Researcher: This site on a DUF7673 domain-containing protein from Enterobacterales mixes acidic, hydroxyl and hydrophobic side chains, so a binder must cover greasy patches while satisfying the polar groups between them.

The target is: MNEIFKALATQETQRQRLCVTPEEYRLAVNTLVDVALTETTGGRAAAQVLLSAWNGYVWQLDIPDLCYLDYDLLEQALIVIRGRIMLMKEPQEVIPEGNAVMKRIAAQWQHLNAERHGENNENCH

The starting nanobody is: ELQLVESGGGLVQAGGSLTVSCAASGDTSNIYRMGWSRQAPGKERELVAEIFKLGFTNYADTVKGRFTISRDNAKNTLYLQMNSLKPEDTAMYYCAALKIDGSGRSTRHWGQGTQVTVSG

This is the structural model for those sequences.
């Protein structure tokens, strides 16, 4: 009986450490949107977090690119990753006009999609 | 170098309204967030309102419904319209801007502040 209570308490403690609130997720997502719309290395990193959380089949997160974020922005990126997993909410669900915003970010960073890297040579096969 | 200059502070009666402004000049490139914070004597500086690049806004609970943040991008000017002012709103109001540089480092820039005093 005591071991069962300890196991449940441990699992709940782990869950609480992983969770973020819906408001934390919303603010972190919209912070990364702001950064992703800049043409900077931090913008590239923020965009990868958002795009991979939106459609991870098409967009990859290059984890070393997170080194371009200062600690405050890295914390926001990690909140987005945790929130995507623990709240099961895609980024566009918490962005005003979120589908249009995600398409705009994708267009700005289209060269991060490997299938689009050679757009100027689409028929080179 | 980025410069932020606040104006429009003053003395106002409880229940009154006031607009403070923040003019940004110098190197305004890659500002991705602007906002207002305030600090009353003996208290920590607190976020009041912020405006995101695409117009999303965030307000402290204590000012929701009474304060409105806005900006004029052509003039590089940020505004805070404060209505239904209370003595608790008395503070030095600071404009803040977050910039990101080409390497991805974010820096916070502050103005000198403008005093808002609400008399009961």
């Amino acid at each position: 009986m005591n071991e069962i209570f300890k196991a449940l308490a441990t699992q709940e403690t782990q869950r609480q450490r992983l969770c973020v609130t819906p408001e934390e997720y919303r603010l972190a997502v919209n912070t990364l949107v702001d950064v992703a719309l800049t043409e900077t290395t931090g913008g590239r990193a923020a965009a990868q977090v958002l795009l991979s959380a939106w459609n991870g089949y098409v967009w990859q997160l290059d984890i070393p690119d997170l080194c371009y974020l200062d600690y405050d922005l890295l914390e926001q990126a990690l909140i987005v990753i945790r929130g995507r997993i623990m709240l099961m909410k895609e980024p566009q669900e918490v962005i005003p006009e979120g589908n249009a915003v995600m398409k705009r970010i994708a267009a700005q960073w289209q060269h991060l999609n490997a299938e689009r890297h050679g757009e100027n040579n689409e028929n080179c096969h | 170098e980025l410069q932020l200059v606040e104006s429009g502070g003053g003395l106002v009666q409880a229940g009154g309204s006031l607009t403070v402004s923040c003019a940004a000049s110098g190197d305004t490139s890659n500002i991705y967030r602007m906002g207002w914070s305030r600090q009353a004597p003996g208290k920590e500086r607190e976020l009041v309102a912020e405006i995101f690049k695409l117009g999303f806004t965030n307000y402290a609970d204590t000012v929701k419904g009474r304060f409105t943040i806005s900006r004029d991008n052509a003039k590089n000017t940020l505004y805070l319209q404060m209505n239904s002012l209370k003595p608790e709103d008395t503070a030095m109001y600071y404009c803040a801007a977050l910039k990101i540089d080409g390497s991805g480092r974010s820096t916070r820039h502050w103005g000198q502040g403008t005093q808002v005093t609400v008399s009961g």

Modeller: All structures here are computed, and each effect comes from comparing predicted interfaces, not from measurement. Numbering runs sequentially along each chain, without an antibody scheme. The binder's CDR1 and CDR2 loops gather around the helix bearing target Asp34, while CDR3 reaches target Thr41 and Asp70.

Researcher: Is changing binder serine 106 to tyrosine an improvement?

Modeller: No, it is predicted to be a large step backward. Ser106, in CDR3, hydrogen-bonds through its backbone to target Asp70 and rests against Leu73. The variant has no reliable pose, perhaps because the ring is too bulky.

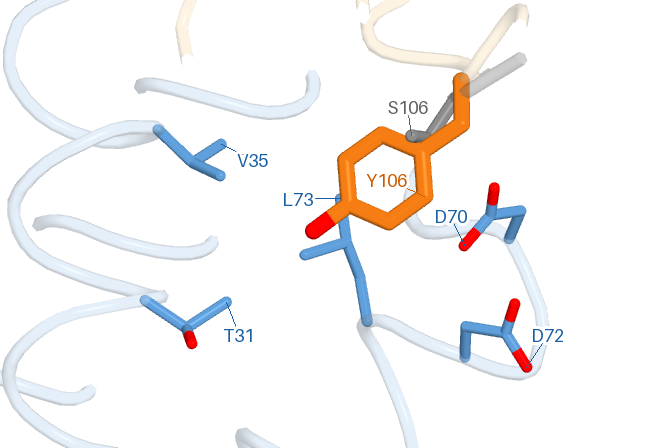
Serine 106 to tyrosine near target Asp70 and Leu73, with the old side chain gray, the new one orange and target residues blue. Only one of the repeated predictions is pictured each time, with dashes for its possible hydrogen bonds; the discussion ignores those that don't recur across predictions.

Researcher: Does changing binder tyrosine 32 to serine and leucine 54 to isoleucine improve affinity?

Modeller: No, predicted affinity drops. Tyr32 in CDR1 covers target Asp34, Val35 and Leu73, and Leu54 in CDR2 meets target Leu37 and Val101. The variant cannot be placed confidently, and either the lost ring or the shifted branch could be responsible.

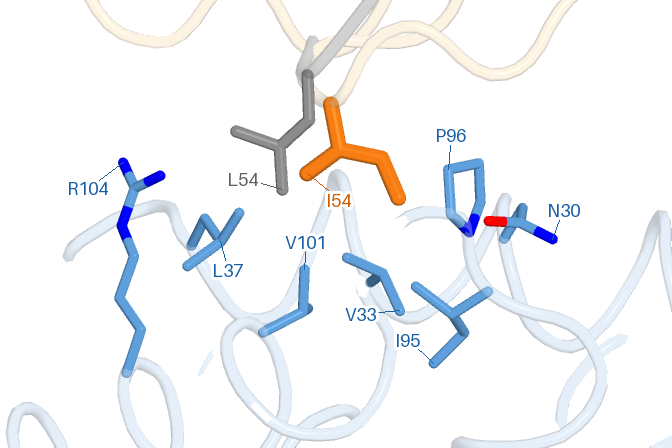
Leucine 54 to isoleucine beside target Leu37 and Val101.

Researcher: What is the impact of lysine 53 to valine with phenylalanine 56 to histidine, both in CDR2?

Modeller: Strongly negative, by prediction. Lys53 lies against target Asp34 and Leu37, its backbone bonding to Asp34, while Phe56 touches target Leu27, Asn30 and Pro96. No trustworthy arrangement emerges to show which substitution hurts.

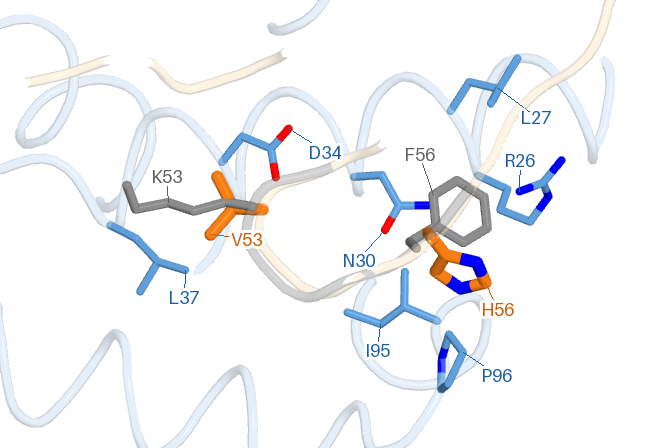
Lysine 53 to valine and phenylalanine 56 to histidine, with target Leu27, Asp34 and Leu37.

Researcher: Should aspartate 101 to alanine with glycine 102 to leucine, in CDR3, count as a gain of binding?

Modeller: Yes, it gains predicted binding and becomes the parent sequence for further substitutions. Position 101 only grazes target Thr40, before and after. Leu102 keeps the backbone hydrogen bond to target Thr41 and adds one between the two backbones, although binder Ser106 leaves target Leu73. A stiffer loop or less negative charge near an acidic surface might help.

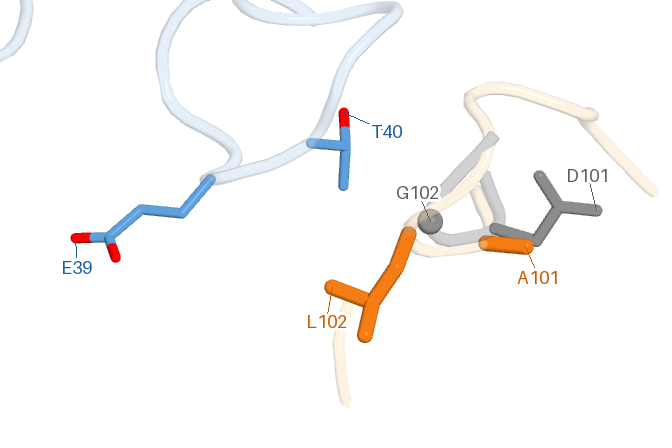
Aspartate 101 to alanine and glycine 102 to leucine near target Glu39 and Thr40.

Researcher: Does binder serine 106 to methionine enhance binding?

Modeller: No, it greatly reduces modelled binding. The backbone bond to target Asp70 survives, and methionine lies against target Asp70 and Asp72. Covering carboxylates with a nonpolar chain may displace their water without compensation.

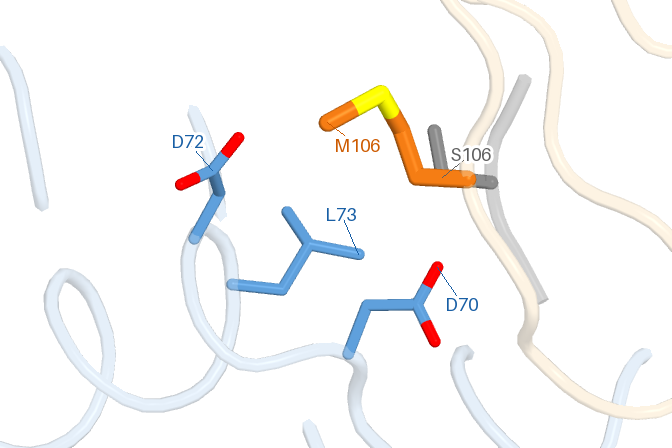
Serine 106 to methionine beside target Asp70, Asp72 and Leu73.

Researcher: Does arginine 33 to asparagine, in CDR1, leave affinity intact?

Modeller: No, computed affinity falls sharply. Arg33 forms a salt bridge with target Asp34 and a hydrogen bond to Thr31. Asparagine is shorter and neutral, which probably explains why this variant finds no convincing pose.

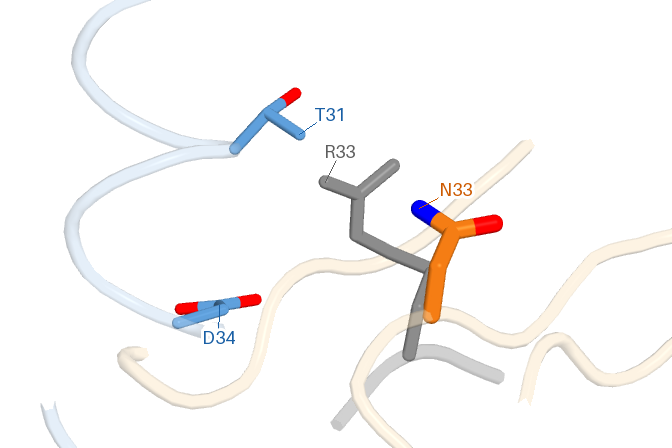
Arginine 33 to asparagine with target Thr31 and Asp34.

Researcher: Is binder tyrosine 32 to histidine with leucine 102 to histidine an improvement over the parent sequence?

Modeller: No, the prediction is a major setback. Tyr32 covers target Asp34 and Val35, and the Leu102 backbone holds target Thr41. With both histidines the placement is uncertain, and their effects cannot be separated.

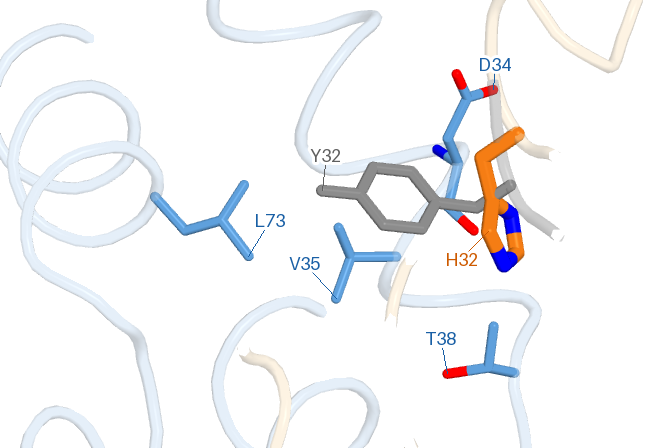
Tyrosine 32 to histidine near target Asp34 and Val35.

Researcher: Does binder serine 106 to threonine improve affinity?

Modeller: Yes, predicted affinity improves, and the substitution is kept. Thr106 retains the backbone bond to target Asp70, adds a side-chain hydrogen bond to it and regains contact with Leu73. Binder Ile100 also meets target Thr40. Threonine's hydroxyl and methyl seem to suit an acid beside a leucine.

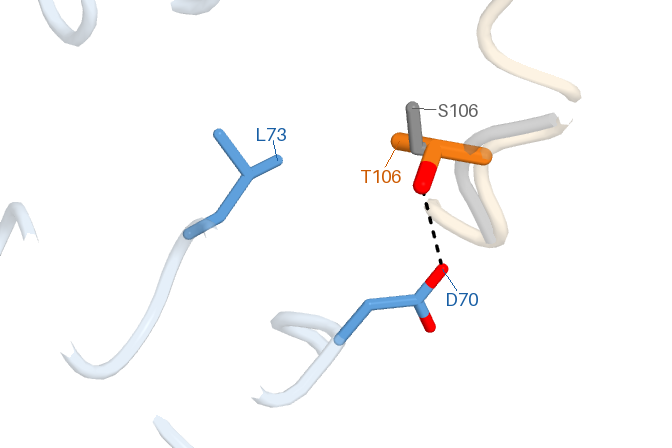
Serine 106 to threonine with target Asp70 and Leu73.

Researcher: How would you describe the impact of binder arginine 33 to glutamine, phenylalanine 52 to histidine and threonine 106 to tyrosine?

Modeller: Very negative, the prediction suggests, with no dependable pose. The variant gives up the charge facing target Asp34, alters the CDR2 ring lying over target Asn30, Thr31 and Asp34, and repeats a tyrosine that already fares badly alone.

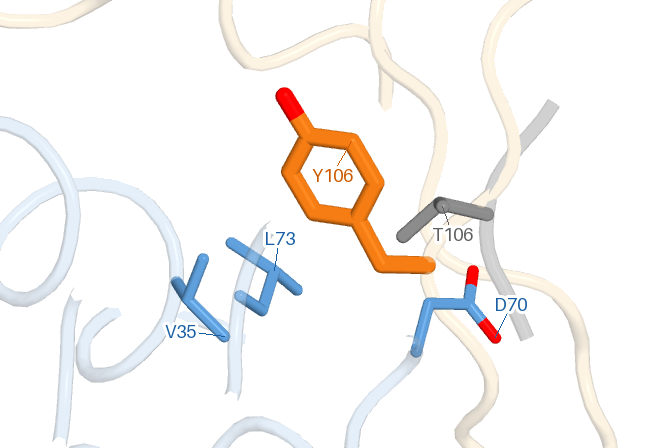
Threonine 106 to tyrosine near target Val35, Asp70 and Leu73.

Researcher: Is binder phenylalanine 52 to valine with isoleucine 100 to phenylalanine a gain-of-binding variant?

Modeller: No, it loses much predicted binding. In the parent sequence, Phe52 covers the target helix and Ile100 fits against target Thr38 and Thr40. The variant's position is unresolved; valine may leave a gap, or the new ring may crowd the target loop.

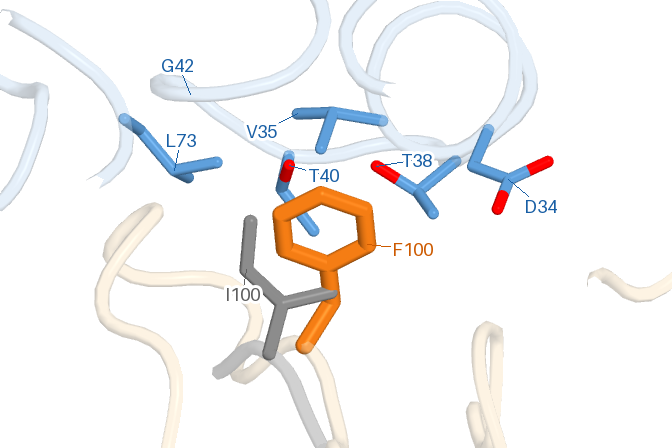
Isoleucine 100 to phenylalanine, laid onto the earlier design's pose, near target Thr38, Thr40 and Gly42.

Researcher: Does binder phenylalanine 56 to glycine with leucine 102 to tyrosine enhance binding?

Modeller: Yes, it enhances modelled binding, and both carry forward. Gly56 gives up the ring's contacts with target Arg26, Leu27, Asn30 and Pro96. Tyr102 settles against target Thr40 and Thr41 while its backbone bonds to Thr41. Binder Tyr32, Arg33 and Phe52 gain packing on target Leu73, Thr31 and Leu27, respectively. These gains apparently outweigh the loss, though neither substitution is isolated.

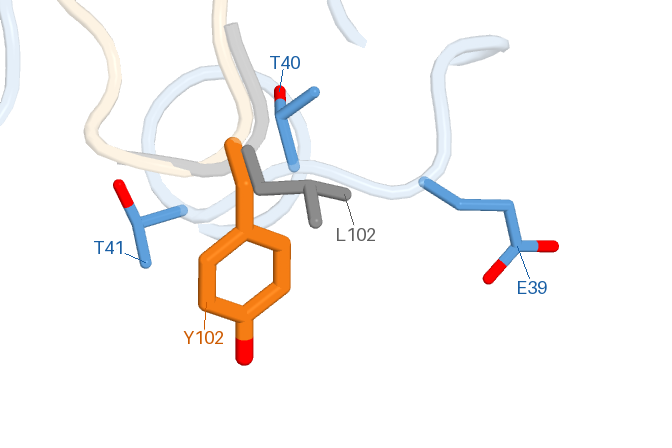
Leucine 102 to tyrosine beside target Glu39, Thr40 and Thr41.

Researcher: Does binder phenylalanine 52 to asparagine leave affinity intact?

Modeller: No, expected affinity drops steeply. Phe52 now spans target Leu27, Asn30, Thr31 and Asp34. A small amide presumably cannot replace that broad face, and no clear binding mode remains.

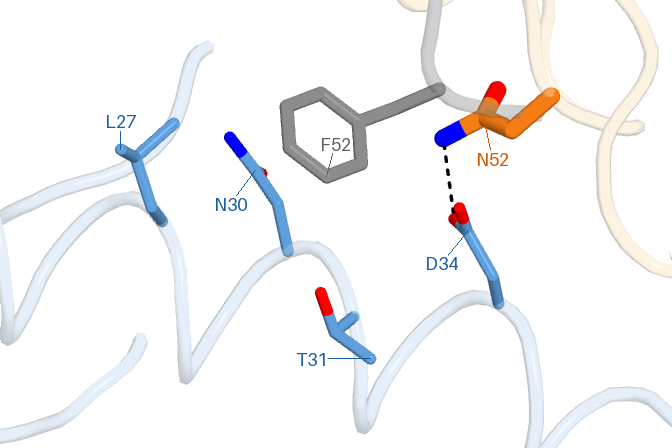
Phenylalanine 52 to asparagine with target Leu27, Asn30, Thr31 and Asp34.

Researcher: Is combining binder arginine 33 to leucine, tyrosine 102 to aspartate and glycine 104 to serine an improvement?

Modeller: No, it is a predicted step backward. Leu33 loses the bond to target Thr31 and only brushes Asp34. Asp102 keeps the backbone bonds to target Thr41 but lacks the ring's packing. Ser104 bonds to target Thr41 and Gly42 and touches Tyr68, while binder Ser103 releases Thr41. New contacts, here and elsewhere, seem not to repay the lost salt bridge and packing.

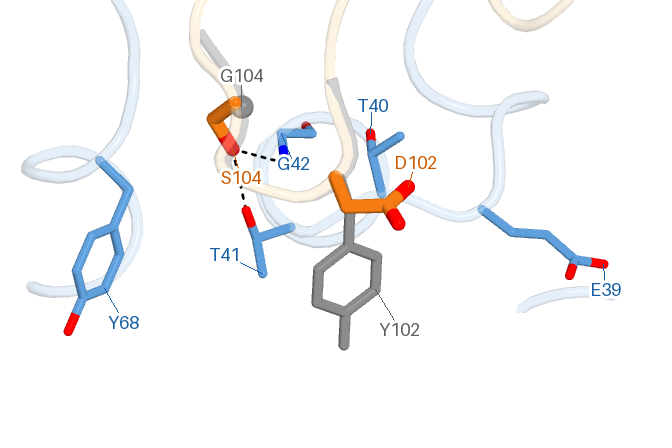
Tyrosine 102 to aspartate and glycine 104 to serine near target Thr41, Gly42 and Tyr68.

Researcher: Do phenylalanine 52 to tyrosine, lysine 53 to leucine and asparagine 58 to glutamate, all in CDR2, improve affinity?

Modeller: Yes, computed affinity improves, and all three join the parent sequence. Tyr52 keeps target Asn30 and Asp34 but leaves Leu27 and Thr31, and Leu53 preserves lysine's contacts. Glu58 still touches target Leu27 and adds a salt bridge with Arg26, despite nearby Glu23. That bridge may offset losses elsewhere, including binder Thr57's backbone bond to target Arg26, but credit cannot be assigned singly.

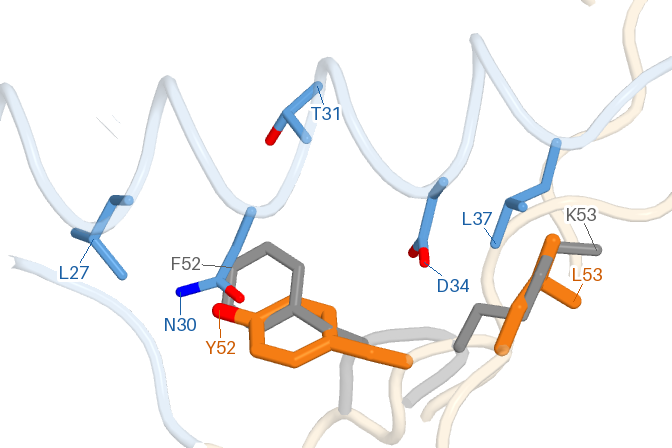
Phenylalanine 52 to tyrosine and lysine 53 to leucine with target Asn30, Asp34 and Leu37.

Researcher: What impact does binder leucine 54 to asparagine with glutamate 58 to leucine have?

Modeller: A strongly negative one is predicted. Asn54 trades hydrophobic contact with target Leu37 and Val101 for a hydrogen bond to target Asn30. Leu58 stays on target Leu27 but loses the salt bridge. Either loss could matter.

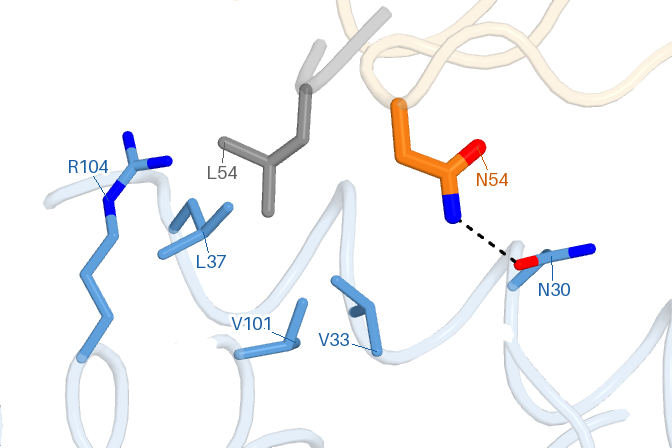
Leucine 54 to asparagine near target Asn30, Leu37 and Val101.

Researcher: Should binder tyrosine 52 to lysine, glutamate 58 to tryptophan and serine 103 to leucine count as a gain?

Modeller: No, this variant loses predicted binding heavily and has no credible pose. It removes the ring over target Asn30 and Asp34 and the charge paired with target Arg26. Ser103 bonds to target Thr41 through its backbone, so contacts say little about that substitution.

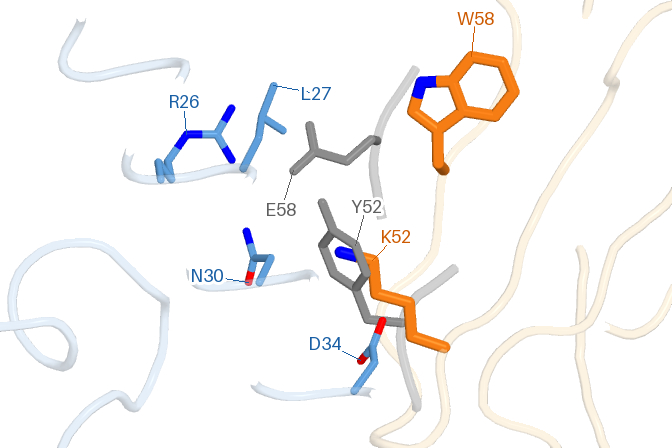
Tyrosine 52 to lysine and glutamate 58 to tryptophan with target Arg26, Asn30 and Asp34.

Researcher: Which design is best overall?

Modeller: The one carrying Tyr52, Leu53, Gly56, Glu58, Ala101, Tyr102 and Thr106. It has a confidently modelled interface and is predicted to bind far better than the start.

Its sequence is: ELQLVESGGGLVQAGGSLTVSCAASGDTSNIYRMGWSRQAPGKERELVAEIYLLGGTEYADTVKGRFTISRDNAKNTLYLQMNSLKPEDTAMYYCAALKIAYSGRTTRHWGQGTQVTVSG

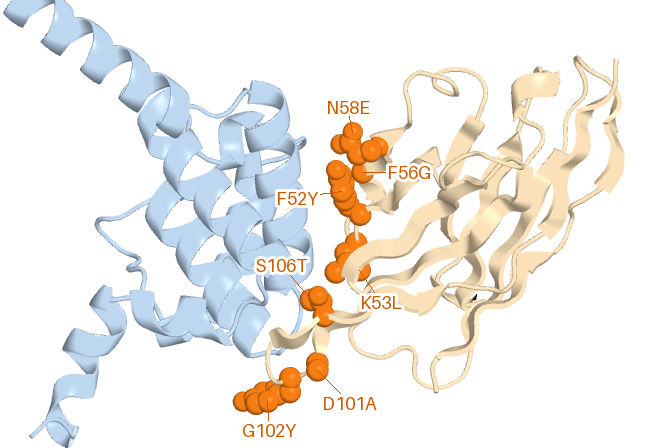
The final complex, with the target pale blue, the binder pale orange and side chains that differ from the start as orange spheres.

Researcher: What does this target want from a binder?

Modeller: The predictions favor binder Arg33 paired with target Asp34, phenylalanine or tyrosine at binder position 52, and a small hydroxyl side chain at 106, preferably threonine, against target Asp70 and Leu73. Combined substitutions give less direct support for binder Tyr32, hydrophobic Leu54 and Ile100, Glu58 facing target Arg26, and Tyr102 in a loop whose backbone holds target Thr41. Avoid bulk at binder position 106, loss of the charge at 33, and small or charged residues at 52.